Interviewer: A tryptophan stands out in this site on a HEAT repeat domain-containing protein from Microbulbifer.

The target is: MKDPQFDTWIDWLNSSNWRTFEDGFQCLMQSIDQHVEFIVPLMLKEESPDMRAKYIELIGYASGKKYIPLLADELKSTHRDVRAWAYVMLHDKEFVEAKAIVASFELEHPNEDFLVG

The starting 67-residue minibinder is: MTREERIERVIRQLVRAVRENPDLDLDELYDLRLDVIAAAGLDATDDELKRVFAHLRVARRRARRRA

Predicted structure:
């Protein structure tokens, strides 16, 4: 069930004010299991690599393994920021499926350092 | 040292501090980030500030999961 303030928090992610952005992000992050199903379509249609990466980070905080295949798809992006955040969030998952995806990605991309940026 | 290398060094320093102090609240993290960036001599852009803080969000979540 969507929180009545969900759309407001999403709007705050578009703010140029750093604290407003972070407040929205924190509210979404703290309620991610409630809202991840509504964030996925926003991520899929997002054309800005920077904003798409923010949605990827949020989706990555969701519990369980349901969204591991979605994050794995984003490892194929032509945009470094998108690949980097998909990698970071998959690397944090405590599931064999995510560990296998990360290992394969690391073999195919030995020269990319994503953990710092 | 390039600007990117300096930012990455700041990120590593801050991530270490968060791991060692898992109870820091968001205001304390904001202040710590500003202090470390200033000590590194960086006039960080809004995008750089957001990027640095994203690594702190991940580190804080990792540290609190371990608690």
């Amino acid at each position: 069930m969507k929180d009545p303030q969900f759309d407001t928090w999403i709007d705050w992610l578009n703010s140029s004010n750093w604290r407003t952005f972070e407040d929205g992000f924190q509210c979404l992050m703290q309620s991610i299991d409630q809202h991840v199903e509504f964030i996925v379509p926003l991520m899929l249609k997002e054309e800005s690599p920077d904003m798409r990466a923010k949605y990827i980070e949020l989706i990555g905080y969701a519990s369980g393994k349901k969204y591991i295949p979605l994050l794995a798809d984003e490892l194929k992006s032509t945009h470094r920021d998108v690949r980097a955040w998909a990698y970071v969030m998959l690397h944090d998952k405590e599931f064999v499926e995510a560990k296998a995806i990360v290992a394969s990605f690391e073999l195919e991309h030995p020269n990319e350092d994503f953990l710092v940026g | 040292m390039t600007r990117e290398e300096r930012i990455e060094r700041v990120i590593r320093q801050l991530v270490r501090a968060v791991r060692e102090n898992p109870d820091l609240d968001l205001d304390e993290l904001y202040d710590l980030r500003l202090d470390v960036i200033a000590a590194a001599g960086l006039d960080a852009t809004d995008d750089e500030l957001k990027r640095v803080f994203a690594h702190l969000r991940v580190a804080r979540r990792r540290a609190r999961r371990r608690a």

How do they meet?

Designer: Binder helices 2 and 3 surround that tryptophan, target W18, and helix 3 continues across aromatic and acidic residues. Every structure and binding effect here is computed, not measured.

Interviewer: Binder L26 touches target Q26, K50 lies against target W18 and F21, and R65 grazes target D92. Would L26S+K50W+R65N bind better or worse than the start?

Designer: Far worse, by prediction. No reliable placement emerges, so contacts cannot say which substitution is responsible.

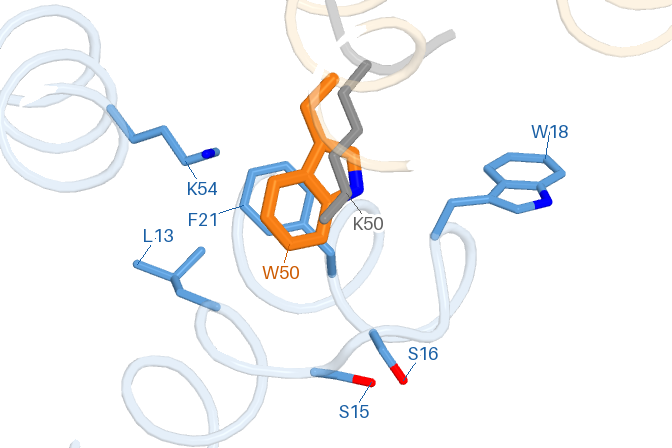
K50W near target W18 and F21, with the old side chain gray, the new one orange and target residues blue. In every panel, a dashed line is a polar contact in that particular model; the text counts only contacts that most of the models share.

Interviewer: Binder Y30 contacts target W18, R19 and E22, while R57 touches target F25 and forms salt bridges with E22 and E57. With Y30L+R57Y, would binding remain the same?

Designer: No, it is predicted to fall sharply, leaving the complex uncertain. Neutral tyrosine probably cannot replace arginine between two acids.

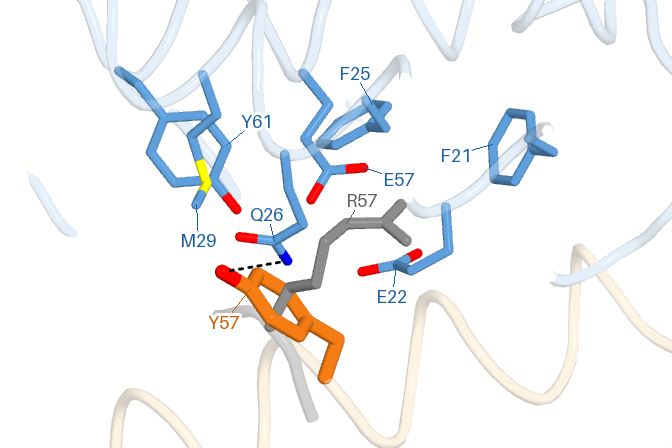
R57Y near target E22, F25 and E57.

Interviewer: Binder R62 pairs with target D92, and K50 touches target W18 and F21. Is binding diminished in K50W+R62Y?

Designer: Yes, greatly in the model, with no dependable arrangement. Tryptophan's bulk or the loss of either positive charge could contribute.

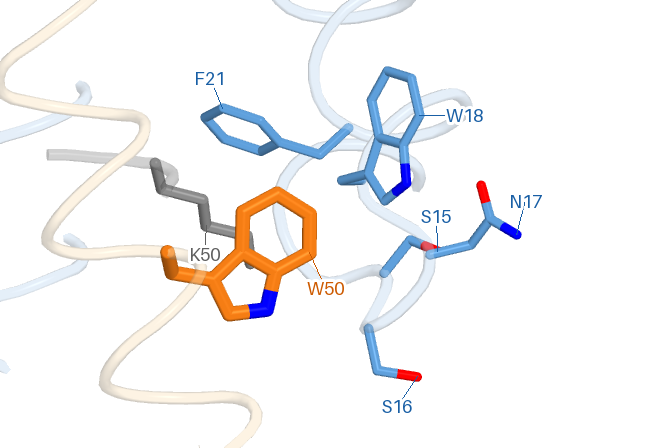
K50W beside target S15, W18 and F21.

Interviewer: Binder R6 has no steady partner, and L49 rests on target W18. Would R6I+L49H bind better or worse?

Designer: Better, as predicted, so this becomes the baseline. H49 still meets W18, and I6 stays off the target. Histidine's ring may suit the tryptophan, but neither substitution is isolated.

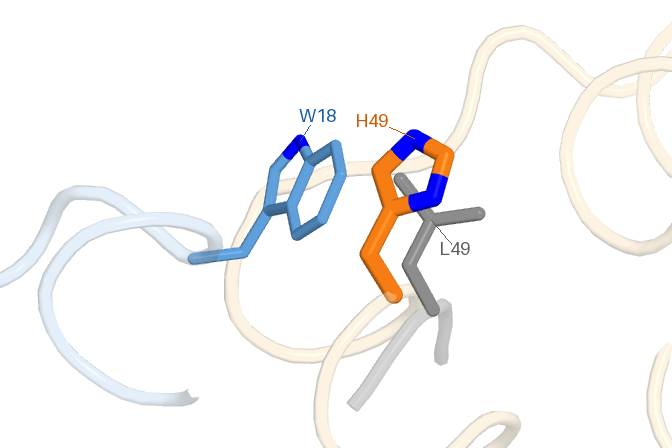
L49H beside target W18.

Interviewer: In this baseline, L34 touches target W18, and K50 hydrogen-bonds to the target's S15 backbone while lying against W18 and F21. Would L34Y+K50R leave binding unchanged?

Designer: No, predicted binding decreases. Neither new residue holds a contact, and binder R51 approaches the like-charged target R80. Arginine's broader tip may not fit where lysine does.

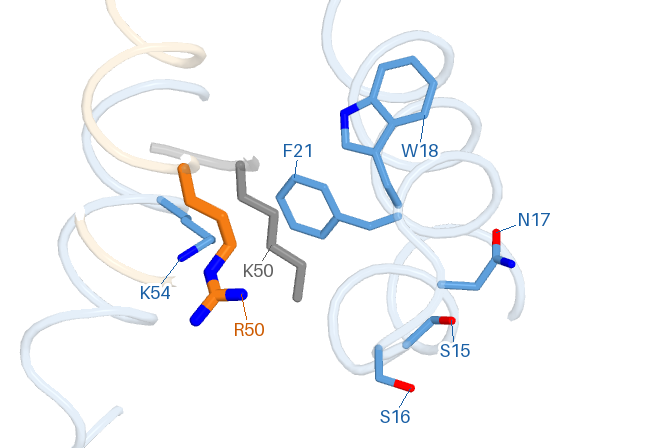
K50R near target S15, W18 and F21.

Interviewer: Binder R33 and K50 both meet target W18, and A54 sits against target W85. Is binding diminished in R33I+K50Y+A54D?

Designer: Yes, the predicted loss is large, and the placement is unreliable. Aspartate against an aromatic ring may be costly, as may losing lysine's hydrogen bond.

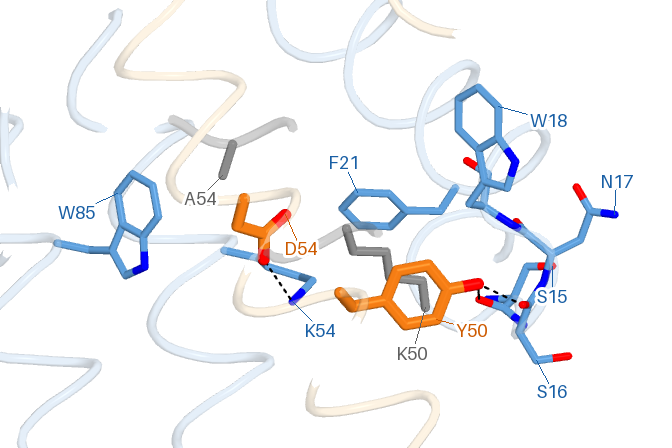
K50Y+A54D near target W18, F21 and W85.

Interviewer: Binder D46 touches target S16 and hydrogen-bonds to W18's backbone, while R57 bridges the two target glutamates. Would D46L+R57Y bind better or worse?

Designer: Far worse, computationally, with no convincing complex. Leucine's side chain cannot hydrogen-bond and tyrosine is uncharged, so two polar anchors probably disappear.

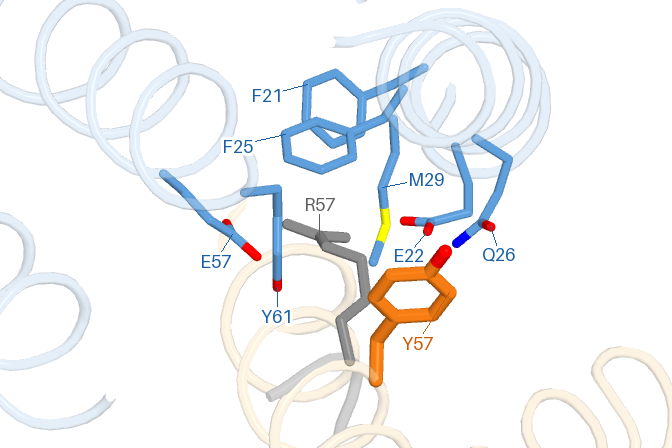
R57Y laid onto the baseline's pose, near target E22, F25 and E57.

Interviewer: Binder L34 and D46 contact target W18, and R65 skims target D92. Would binding stay the same with L34T+D46T+R65Y?

Designer: No, it is expected to decrease. T34 only brushes W18, and Y65 has no steady partner. T46 still touches target S16 and W18 but lacks the backbone hydrogen bond, which may explain part of the loss.

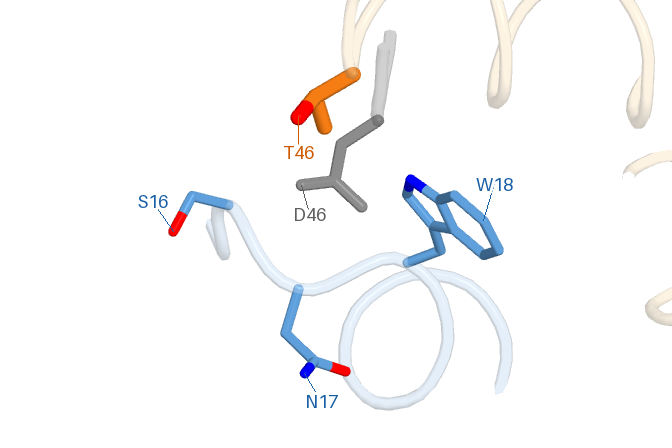
D46T beside target S16, N17 and W18.

Interviewer: Binder E8 grazes target L115, K50 bonds to target S15, and R62 pairs with target D92. Does E8R+K50E+R62H diminish binding?

Designer: Yes, severely in the prediction, without a trustworthy pose. Glutamate cannot donate lysine's hydrogen bond, and mostly neutral histidine probably pairs poorly with D92.

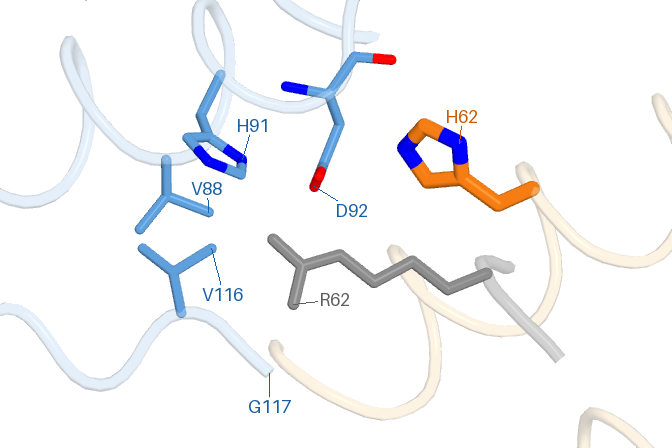
R62H near target H91, D92 and V116.

Interviewer: Binder Y30 touches target W18 and E22, A54 touches target W85, and the binder's loop residue L42 has no steady contact. Would Y30I+L42R+A54G bind better or worse?

Designer: Worse, the model says. I30 and R42 hold no contacts, and G54 only skims target E57 and W85. Binder L26 and R33 also lose their partners, suggesting that helix 2 loosens.

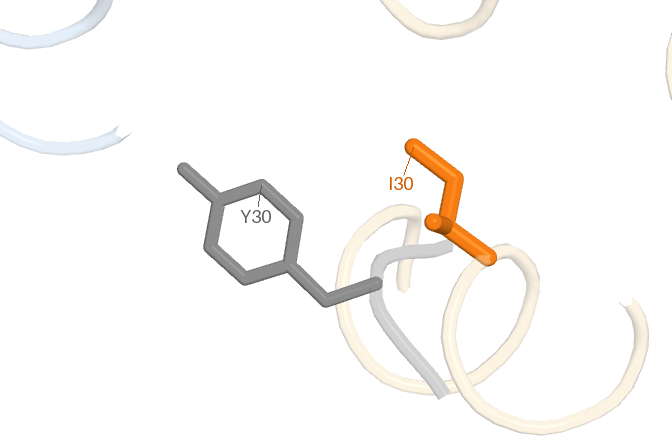
Y30I with the old binder laid onto the new pose and no target residue near enough to draw.

Interviewer: Binder R12 and R62 form salt bridges with target D113 and D92, and K50 bonds to target S15. Would R12K+K50Y+R62Q leave binding the same?

Designer: No, computed binding decreases. K12 grazes target L115, Y50 meets target F21 and K54, and Q62 hydrogen-bonds to D92. These probably cannot repay the lost salt bridges and several lost contacts with target W18.

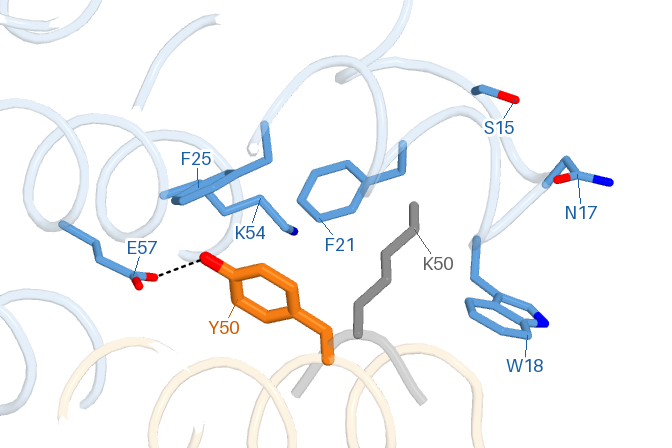
K50Y near target W18, F21 and K54.

Interviewer: Binder L26, A54 and R62 meet target Q26, W85 and D92, respectively. Is binding diminished in L26R+A54V+R62V?

Designer: Yes, a steep drop is predicted, with no settled placement. V62 cannot form a salt bridge, and V54 may crowd W85.

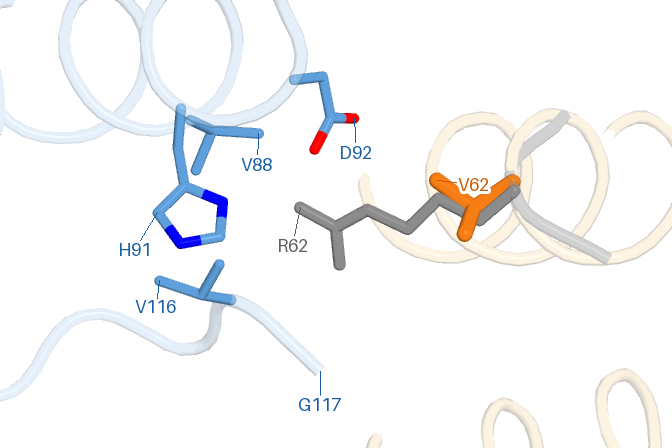
R62V laid onto the baseline's pose, near target D92 and V116.

Interviewer: Binder L26 touches target Q26, while D27 has no regular partner. Would L26V+D27E bind better or worse?

Designer: Neither; predicted binding is about the same, and the baseline stays. V26 keeps the contact, and the longer E27 makes a salt bridge with target R19. The contacts do not explain why that brings no gain.

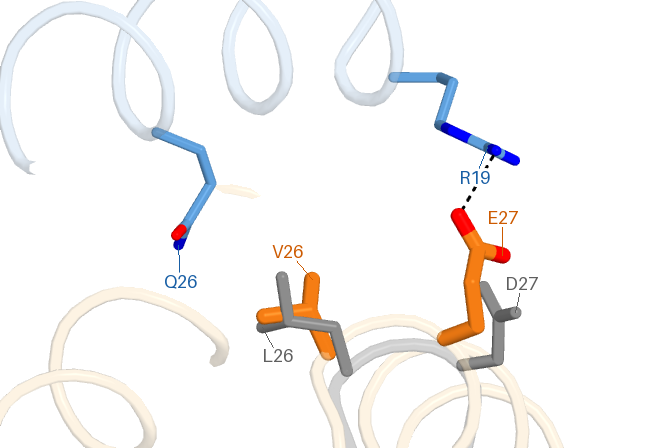
L26V+D27E beside target R19 and Q26.

Interviewer: Binder L14 and D27 lack steady contacts, and F53 lies against target E22. With L14A+D27E+F53M, would binding remain the same?

Designer: No, it is predicted to increase greatly, making this the baseline. E27 pairs with target R19, M53 touches target W18 and E22, and A14 stays off the target. Flexible methionine may fit better than a rigid ring, though its share cannot be separated.

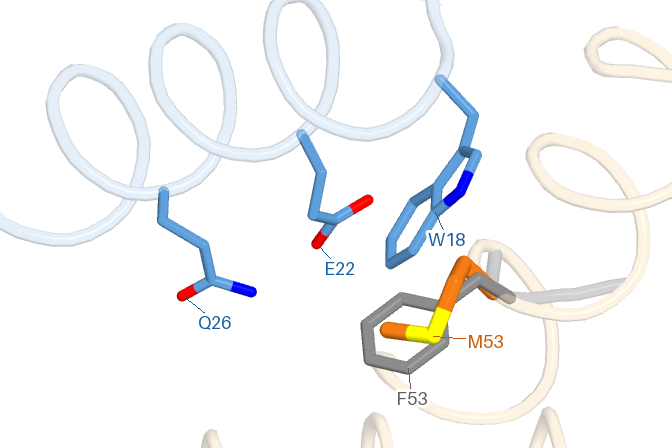
F53M near target W18, E22 and Q26.

Interviewer: Binder Y30 now touches target W18, R19 and E22, R33 touches target W18, and A54 touches target W85. Is binding diminished in Y30I+R33M+A54G?

Designer: No, modelled binding is enhanced, and all three carry forward. I30 contacts W18 and R19, M33 contacts W18, and G54 brushes target E57 and W85, while binder M53 leaves W18. Y30I and A54G also appear in an earlier losing variant, so context probably matters, perhaps the nonpolar M33 nearby or the absence of L42R.

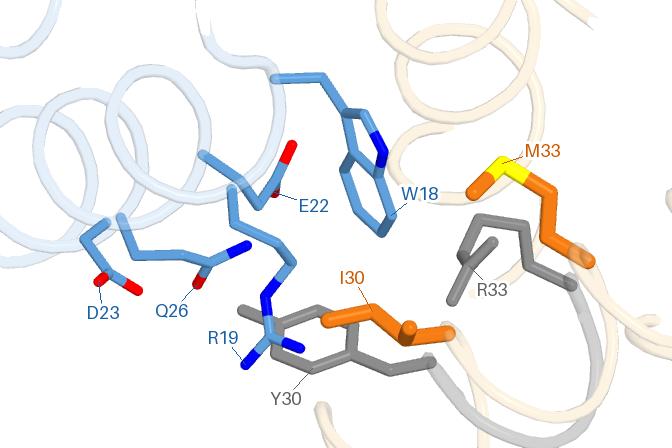
Y30I+R33M near target W18, R19 and E22.

Interviewer: Binder R12 pairs with target D113, E27 pairs with target R19, and K50 bonds to target S15. Would R12Q+E27V+K50F bind better or worse?

Designer: Far worse, by prediction. Q12 touches target L115, V27 meets target R19 and E22, and F50 lies against target F21, K54 and W85. That packing apparently cannot replace two salt bridges and a hydrogen bond. Binder D47 also nears target D81, a possible repulsion.

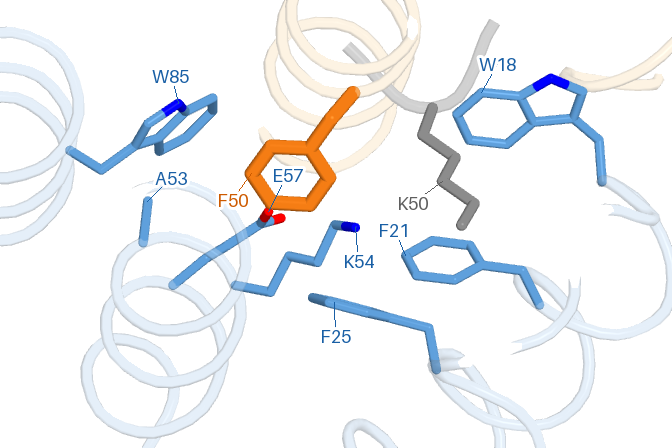
K50F among target F21, K54 and W85.

Interviewer: Binder K50 meets target S15, W18 and F21, and R57 bridges target E22 and E57. Would K50R+R57Q leave binding unchanged?

Designer: No, expected binding falls steeply, and the arrangement is uncertain. Glutamine lacks the charge those glutamates probably need, and charge alone seems insufficient at binder position 50.

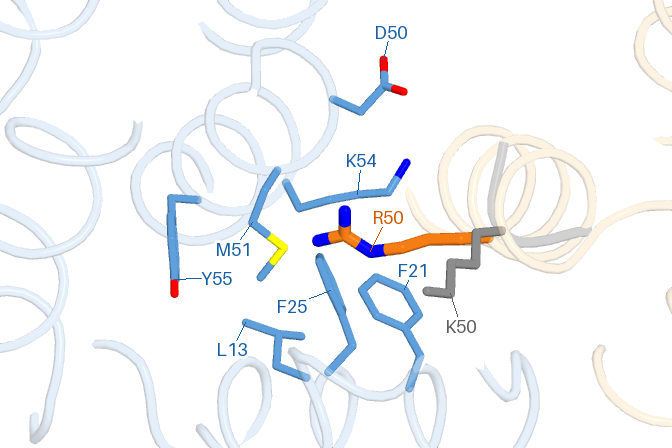
K50R laid onto the baseline's pose, near target F21, D50 and K54.

Interviewer: Which design comes out best overall?

Designer: The one carrying R6I+L14A+D27E+Y30I+R33M+L49H+F53M+A54G. It is predicted to bind far better than the start, with a confidently modelled interface.

Its sequence is: MTREEIIERVIRQAVRAVRENPDLDLEELIDLMLDVIAAAGLDATDDEHKRVMGHLRVARRRARRRA

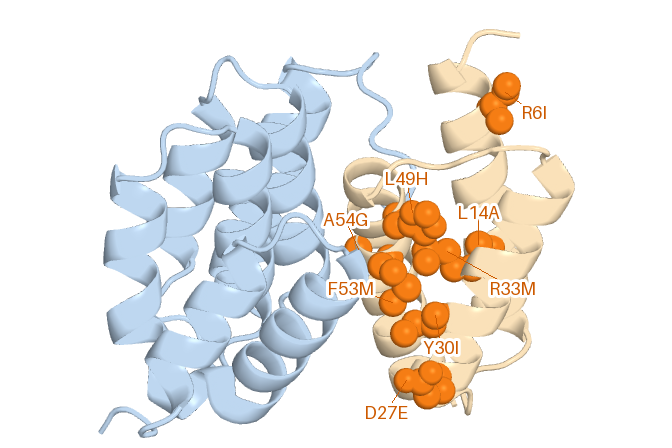
The whole final complex, with the target pale blue, the binder pale orange and side chains that differ from the start as orange spheres.

Interviewer: What does this target want from a binder?

Designer: The predictions favor surrounding target W18 with nonpolar side chains at binder positions 30, 33 and 34, plus histidine at 49 and methionine nearby at 53. Binder D46 and K50 add hydrogen bonds to the target backbone. Along helix 3, they favor a small residue at 54 and valine at 58, both facing target W85.

They also favor complementary charges: binder R57 with target E22 and E57, binder R62 with target D92, and binder R12 with target D113. Binder E27 reaches target R19, though its own benefit is unproven.

They argue against replacing binder D46, K50, R57 or R62, and against adding bulk or charge at 54. Every such variant is predicted to bind worse, but each carries other substitutions, so those preferences remain inferences.